# Side-chain edits in a minibinder against a killer cell lectin-like receptor

A methionine, set in a strand directly after a loop tryptophan, marks the site considered here on killer cell lectin-like receptor subfamily B member 1B, allele B, from Polypteridae. All structures and reported effects on binding came from computation, and none from experiment.

Target sequence: MDVQSGMAVSLCYIFEGTKVVNFCPETWMQVKANCYFISVRRSTWAESNKHCSSHGAQLVVIEDEEGLEFLFLQCRRFLTFWIGLNRSPQEEWRWVNNELFNHSRWTLGVSAGGHCACVAQESIESLNCSSQHHWICRMAVANY

Starting binder, 63 residues: QEFSADAFFAFFLILLMAEEIKDGEDVEETYRRAQRFVEENDFSEEEKEELQRKIDYLFRQAQ

Computed backbone of the complex, before any changes:
Amino acid sequence: MDVQSGMAVSLCYIFEGTKVVNFCPETWMQVKANCYFISVRRSTWAESNKHCSSHGAQLVVIEDEEGLEFLFLQCRRFLTFWIGLNRSPQEEWRWVNNELFNHSRWTLGVSAGGHCACVAQESIESLNCSSQHHWICRMAVANY
Amino acid sequence: QEFSADAFFAFFLILLMAEEIKDGEDVEETYRRAQRFVEENDFSEEEKEELQRKIDYLFRQAQ
């Protein structure tokens, strides 16, 4: 049985001798090692994450300051995007990859009754999970 | 390939244009508008090529 790296090399050779083909679906945009989907429709947080999951992805998780700045730059014309951060009542905020939200690193704007997070106008905000907003999915690039 | 924030936002606008065709907008006129938008902005050659590929794919699917 081939190791992980050996399988990746075998897949490259299968494509008519070319080592690399398209890594992201046609309607997704590759940024470094990730593929991103940005929705033109609006939906609730749960339906947005379900959409991402149906494509093998998740609502975007912010892993560093560069990633957050990239998301803020998409918030032109007062656009608001769901991200992969929510909480149950009386629970701590948690990313969809199961990591706890780091309040020492990031600032979360609090609104009454808000249990789902979005990015808007250079801030991370909590909003009602049933509100309808655009969303951004992220998945790792296959064969990267 | 690392895309600028402007190129990523341009992709969002192109997706919106493709949705307008599904709602009855003229396909040829909208396709040319998308192409002009990409050509008239200060994107890198790699960004222009990728954005054009997205336009071709999306407009083929919308017809």

Each variant was built on and compared with the template, the best design up to that point. Edits always refer to the binder.

## Q1H/A7L

The edits placed histidine at the N terminus and leucine in helix 1. The starting design had no reliable placement on the target, so neither Q1 nor A7 had assignable contacts. Predicted binding of the mutant was diminished. Its placement was also uncertain, leaving no structural explanation.

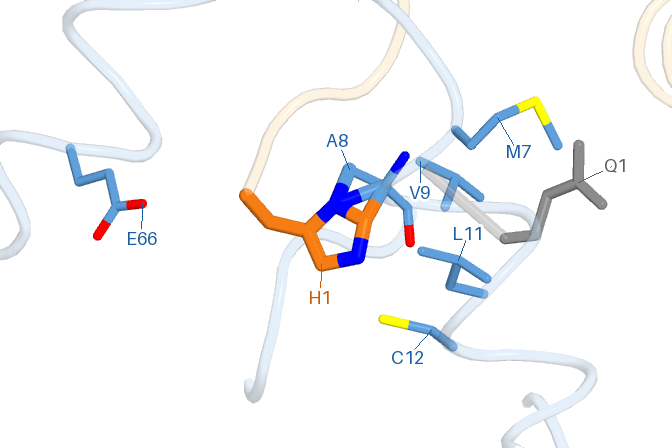
Q1H near target M7, V9, L11 and E66, with the old binder laid onto the new pose; the old side chain is gray, the new one orange and target residues blue. In every panel, a dashed line is a polar contact in that particular model; some don't hold up in repeat predictions, and the text doesn't count them.

## F12D/L15I

In helix 1, F12 became aspartate and L15 its β-branched isomer, neither having had a defined partner. With these edits applied, binding was predicted to be reduced. No dependable pose emerged. Both new residues favor helices less than those they replaced, which may have contributed.

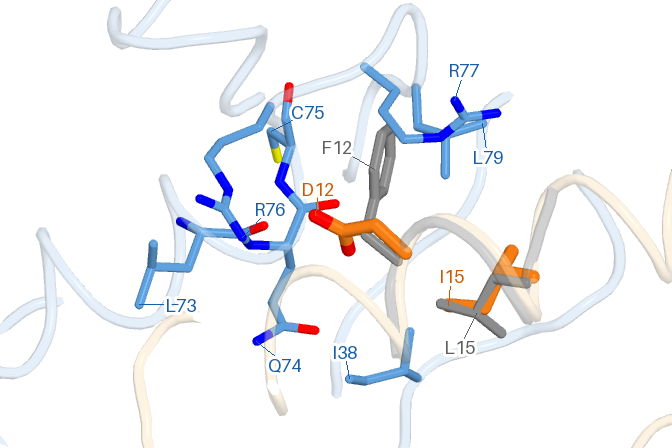
F12D/L15I near target I38, Q74, R76 and L79, with the old binder laid onto the new pose.

## Q1N/K54M

This pair shortened terminal Q1 and removed the charge of K54 in helix 3, both without known contacts. Computed affinity was lower than the template's. The binding mode stayed unresolved and offered no reason.

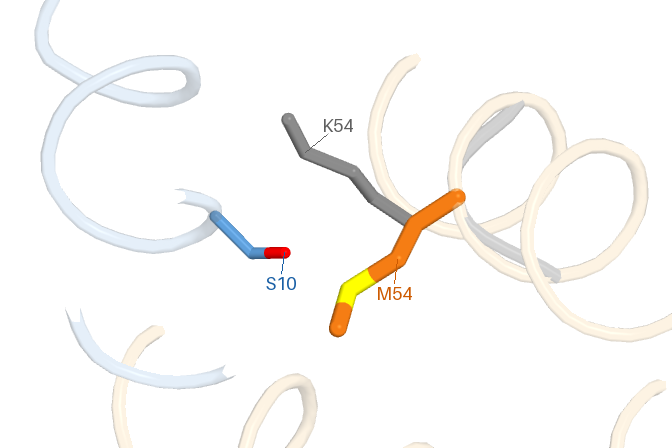
K54M near target S10, with the old binder laid onto the new pose.

## D6R/F8T

Helix 1 had its charge reversed at D6 and a ring exchanged for threonine at F8, with no earlier contacts to compare. With both in place, the binder appeared to underperform the template in the model. It could not be placed reliably, so neither edit could be singled out.

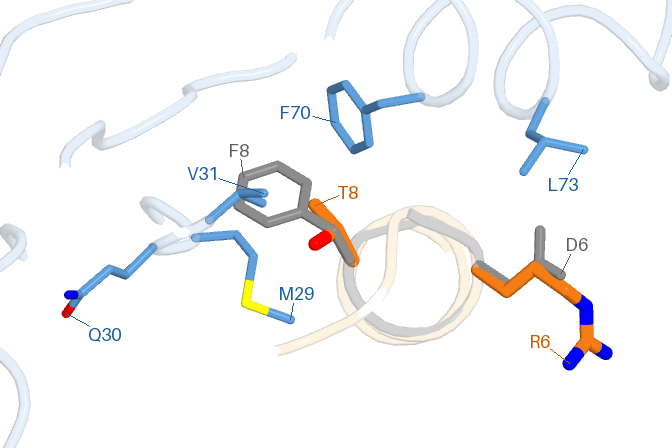
D6R/F8T near target M29, V31, F70 and L73, with the old binder laid onto the new pose.

## L15P/L58F

Leucines in helices 1 and 3, neither with established partners, became proline and phenylalanine. The mutant showed diminished predicted binding and no settled pose. Proline lacks the backbone NH needed within a helix and may have distorted helix 1.

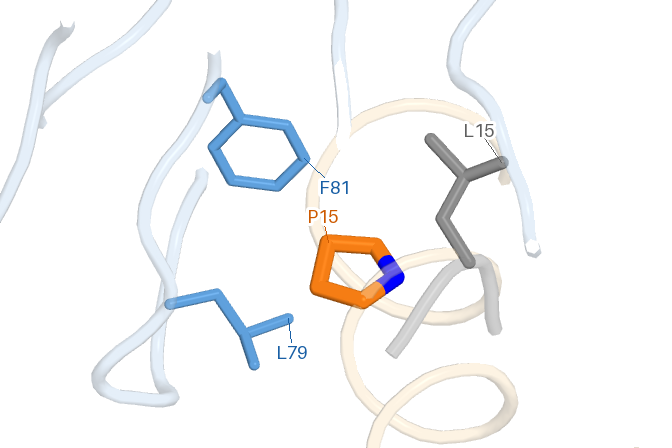
L15P near target L79 and F81, with the old binder laid onto the new pose.

## F11Q/L58Y

F11 in helix 1 became glutamine and L58 in helix 3 became tyrosine; their original contacts were unknown. Applying the pair reduced modelled binding. The interface remained too uncertain to show why.

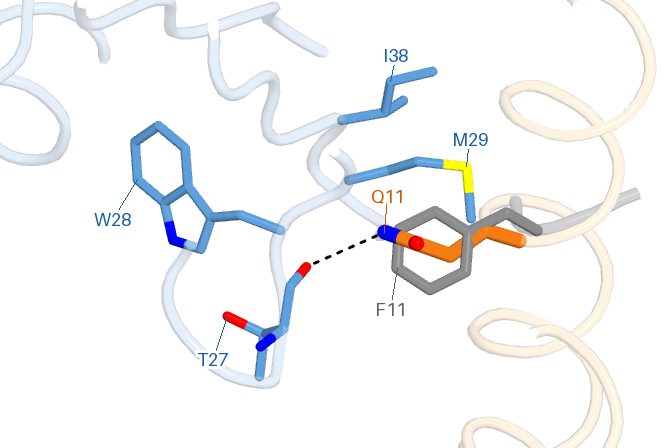
F11Q near target T27, W28, M29 and I38.

## F11E/E19D

In helix 1, F11 gave way to an acid and E19 was shortened by a methylene, again without known partners. The variant's computed affinity was lower than the template's. It had no trustworthy pose, although loss of hydrophobic surface at position 11 was a possible factor shared with F11Q.

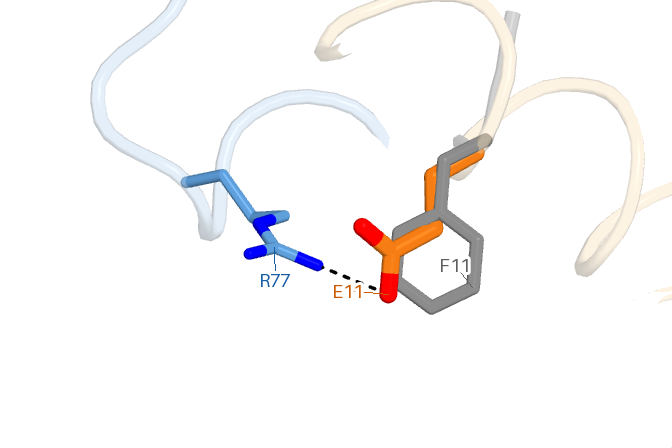
F11E near target R77, with the old binder laid onto the new pose.

## F8N/F9E

Adjacent helix 1 phenylalanines, neither with defined contacts, became asparagine and glutamate. With these in place, the binder was predicted to underperform the template. Its position on the target stayed undetermined, so the cause was unclear. The starting design remained the template.

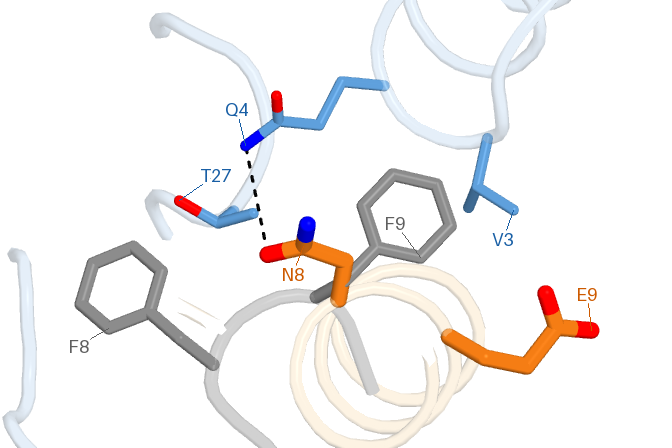
F8N/F9E near target V3, Q4 and T27, with the old binder laid onto the new pose.

## L15R/A18I

In helix 1, L15 became arginine and A18 became isoleucine, neither having had assignable contacts. Predicted binding of the mutant was greatly enhanced, and it became the template.

The binder now took up a defined pose. R15 lay against target F37 and V40 and hydrogen-bonded to the backbone of I38, whereas I18 made no persistent target contact. Arginine combines a long aliphatic stem with a hydrogen-bond donor at its tip, a pairing that leucine, isoleucine and proline lack. This may have fixed the helix in position, although an indirect contribution from I18 could not be excluded.

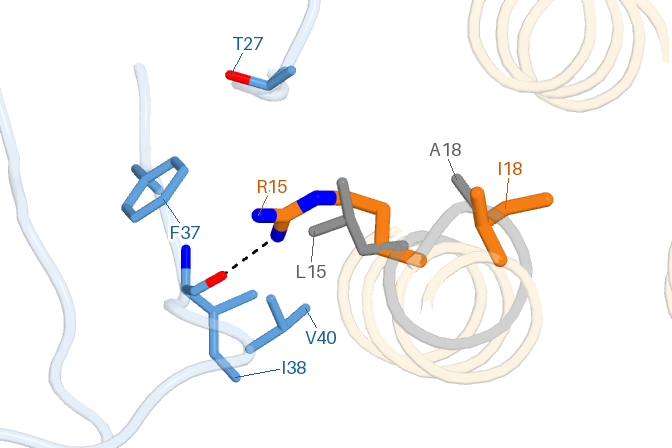
L15R/A18I with target T27, F37, I38 and V40.

## F8I/F9W

These edits exchanged the helix 1 rings for isoleucine and tryptophan. F8 had contacted target M29, Y36, F37, I38, F70 and Q74, while F9 had rested against Q74, R76 and L79. With the edits applied, binding was predicted to be greatly reduced.

I8 touched M29, V31, I38 and F70, and W9 kept the partners of F9. Elsewhere, binder E2 lost its hydrogen bond to target Y144, F3 its backbone bond to Q30, and A5 its contact with F70. The branched residue, the larger ring or both may have displaced the binder's N-terminal segment. The variant was discarded.

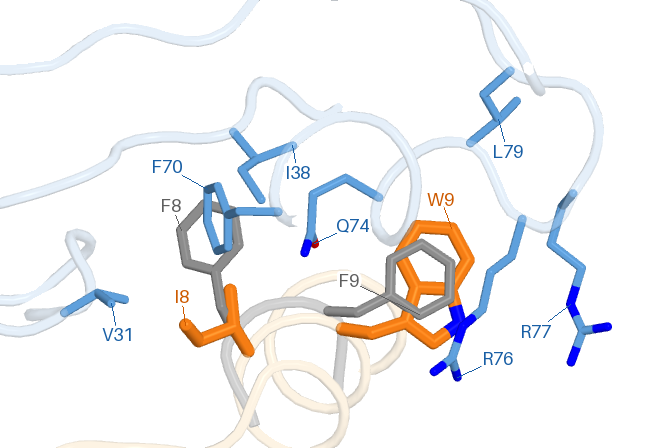
F8I/F9W with target V31, I38, F70, Q74, R76 and L79.

## F9T/K54Y

Threonine replaced F9, which had met target Q74, R76 and L79. Tyrosine replaced K54, which had reached from helix 3 to touch target M29 and hydrogen-bond to the backbone of E26 and W28. Computed affinity was far lower than the template's.

The pose was no longer reliable. Threonine offers much less packing surface than phenylalanine, and tyrosine lacks lysine's flexible, charged tip for engaging backbone carbonyls. Either loss could have been responsible, and neither edit was kept.

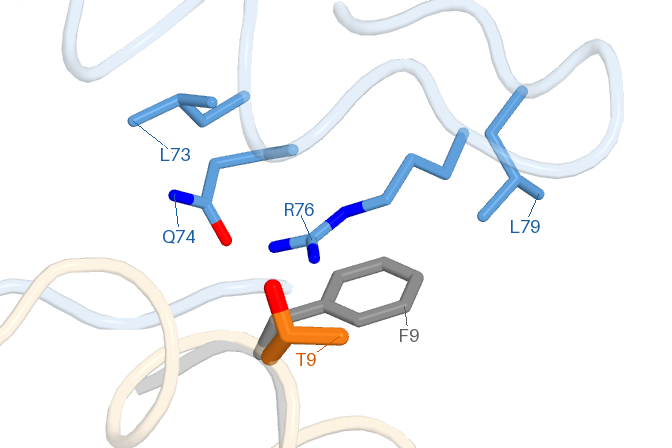
F9T near target L73, Q74, R76 and L79, with the variant laid onto the earlier design's pose.

## F8A/Q61K

Alanine replaced F8, whose ring had spanned target M29, Y36, F37, I38, F70 and Q74. Lysine replaced Q61 in helix 3, which had no lasting target contact. With both in place, the binder was predicted to outbind the template, and it took over that role.

A8 touched only M29 and F70, and K61 remained free of steady contacts. Binder A5 gained a backbone hydrogen bond to target Q74 and F12 reached F81, while F11 lost contact with W28. A small, helix-favoring residue may have let helix 1 seat better, so a broadly contacting side chain need not be the best fit. Threonine, asparagine and isoleucine at this position were all larger and less suited to a helix, though every one of these edits, F8A included, came paired with another.

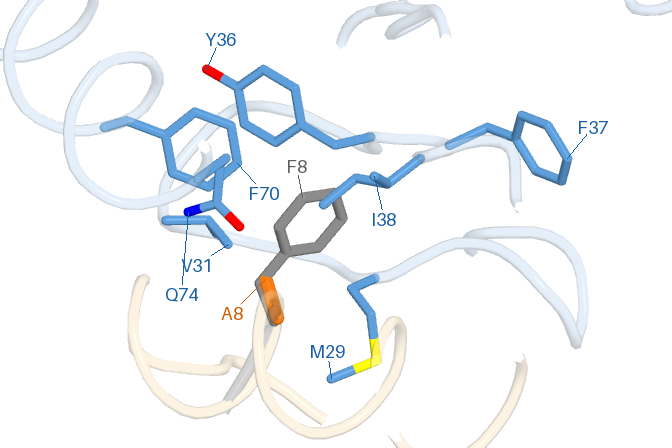
F8A with target M29, Y36, F37, I38, F70 and Q74.

## E2F/R32E

Phenylalanine replaced E2 in the N-terminal loop, and the charge of R32 in helix 2 was reversed. E2 had lain against target K32 and Y144, hydrogen-bonding to the K32 backbone and to Y144; R32 had no stable target partner. Predicted binding of the mutant was sharply diminished.

F2 touched only Q30, and E32 did not engage the target. A phenyl ring cannot reproduce the hydrogen bonds of a carboxylate, so the loop probably lost an anchor. The charge reversal may also have acted indirectly. The template was unchanged.

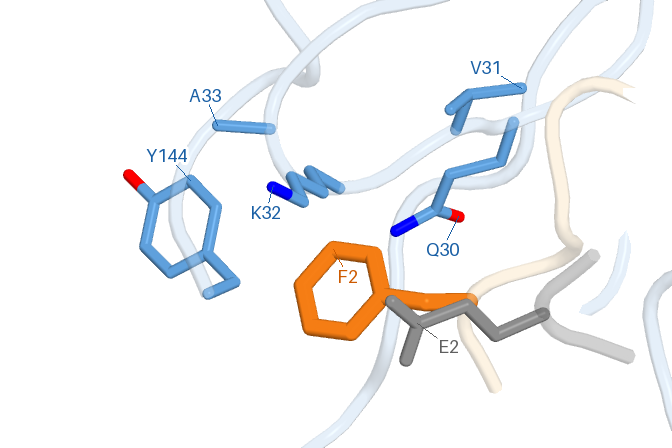
E2F with target Q30, V31, K32 and Y144.

## L16M/E39Q

L16 in helix 1, which had contacted target V40, became methionine. E39 in helix 2, which had no consistent contact, became glutamine. With these edits applied, modelled binding was enhanced, and both were carried forward.

M16 kept V40 and also reached target H134, while Q39 made no steady contact. The longer, unbranched methionine plausibly extended the hydrophobic packing across this patch, although its effect was not separated from the removal of a negative charge at position 39.

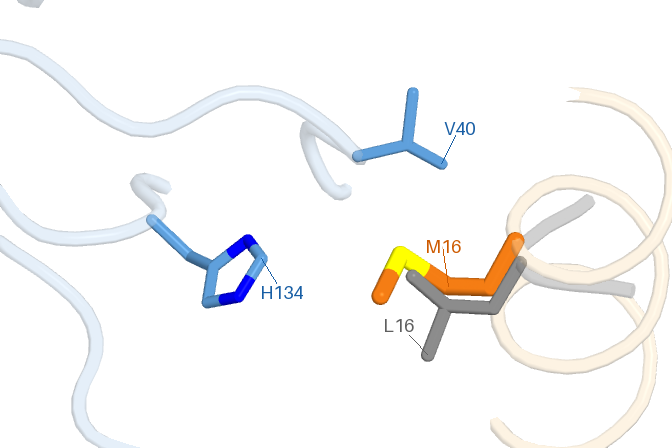
L16M with target V40 and H134.

## Q1S/A5F

Serine replaced Q1, which had only grazed target Q30. Phenylalanine replaced A5 in helix 1, which had sat against F70 and L73 of a target helix and made a backbone hydrogen bond to Q74. The variant's computed affinity was lower than the template's.

S1 still only brushed Q30. F5 met V31, Y36 and F70 but lacked the L73 contact and the Q74 bond. Binder F11 gained contacts with target E26 and W28, yet E2 lost its bond to the K32 backbone, D6 its salt bridge with R76, and A8 its contact with F70. The bulky ring probably levered helix 1 away from its close fit. The edits were dropped.

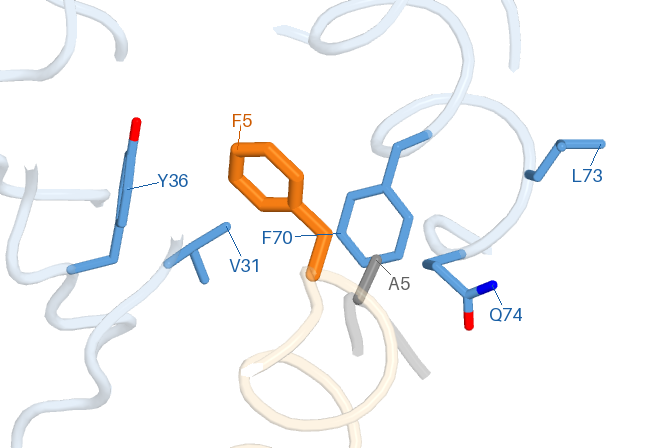
A5F with target V31, Y36, F70, L73 and Q74.

## F12I/L58D

Isoleucine replaced F12, which had nestled among target I38, S39, V40, L79, F81 and H134. Aspartate replaced L58 in helix 3, which had been in marginal contact with T27. With both in place, the binder was predicted to fall far short of the template.

No credible pose remained. Isoleucine, like the aspartate tried at position 12 earlier, was probably too small to cover this broad, largely hydrophobic patch. A charge at position 58 may also have disturbed the binder's own packing. The template was retained.

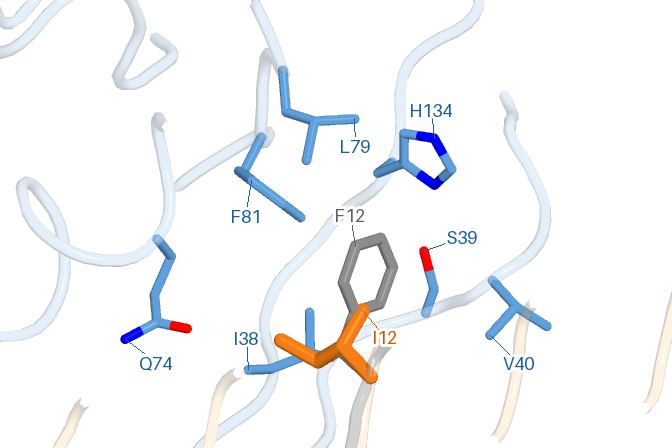
F12I near target I38, V40, L79, F81 and H134, with the variant laid onto the earlier design's pose.

## E2F/S4I

Both edits added hydrophobic bulk to the N-terminal loop. E2 had hydrogen-bonded to target Y144 and the K32 backbone, and S4 had lightly touched V31. Predicted binding of the mutant was greatly diminished.

The binder could no longer be placed with confidence. E2F had now accompanied a large loss with each of two different partner edits, which suggested that the glutamate mattered, although it was never changed alone. The variant was set aside.

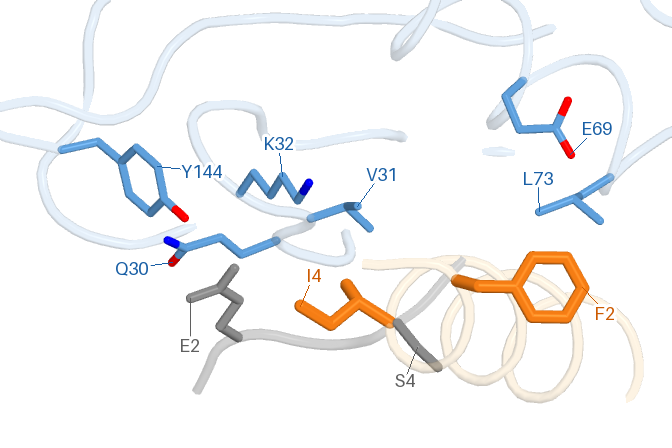
E2F/S4I near target Q30, V31, K32 and Y144, with the variant laid onto the earlier design's pose.

## The resulting design

The best design overall carried F8A/L15R/L16M/A18I/E39Q/Q61K. It had a confidently modelled interface and was predicted to bind far better than the starting design.

Final sequence: QEFSADAAFAFFLIRMMIEEIKDGEDVEETYRRAQRFVQENDFSEEEKEELQRKIDYLFRKAQ

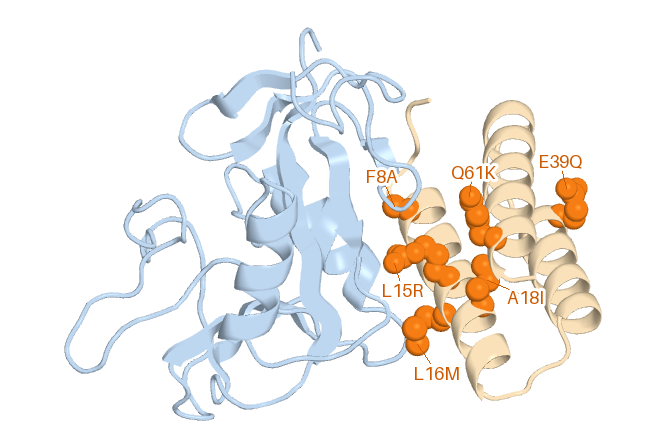
The whole final complex, with the target pale blue, the binder pale orange and side chains that differ from the start as orange spheres.

## What the target wants from a binder

The predictions favored an interface carried by helix 1, with small residues at its start and larger ones further along. Alanine suited binder positions 5 and 8, close to target F70. Phenylalanine was preferred at position 9, against target Q74, R76 and L79, and at position 12, over the patch around I38, V40, F81 and H134. Arginine at 15 combined packing with a hydrogen bond to the target I38 backbone, and methionine at 16 spanned V40 and H134. Binder F11 also covered target T27 and M29.

Polar contacts appeared to secure the edges. Binder E2 bonded to target K32 and Y144, the F3 backbone paired with that of Q30, D6 formed a salt bridge with R76, and K54 bonded to the E26 backbone.

The predictions disfavored bulk at positions 5 and 8, an aromatic ring at 2, smaller or polar residues at 9, 11 and 12, and loss of the arginine at 15 or lysine at 54. Because every variant combined two edits, these preferences remain inferences about the individual positions.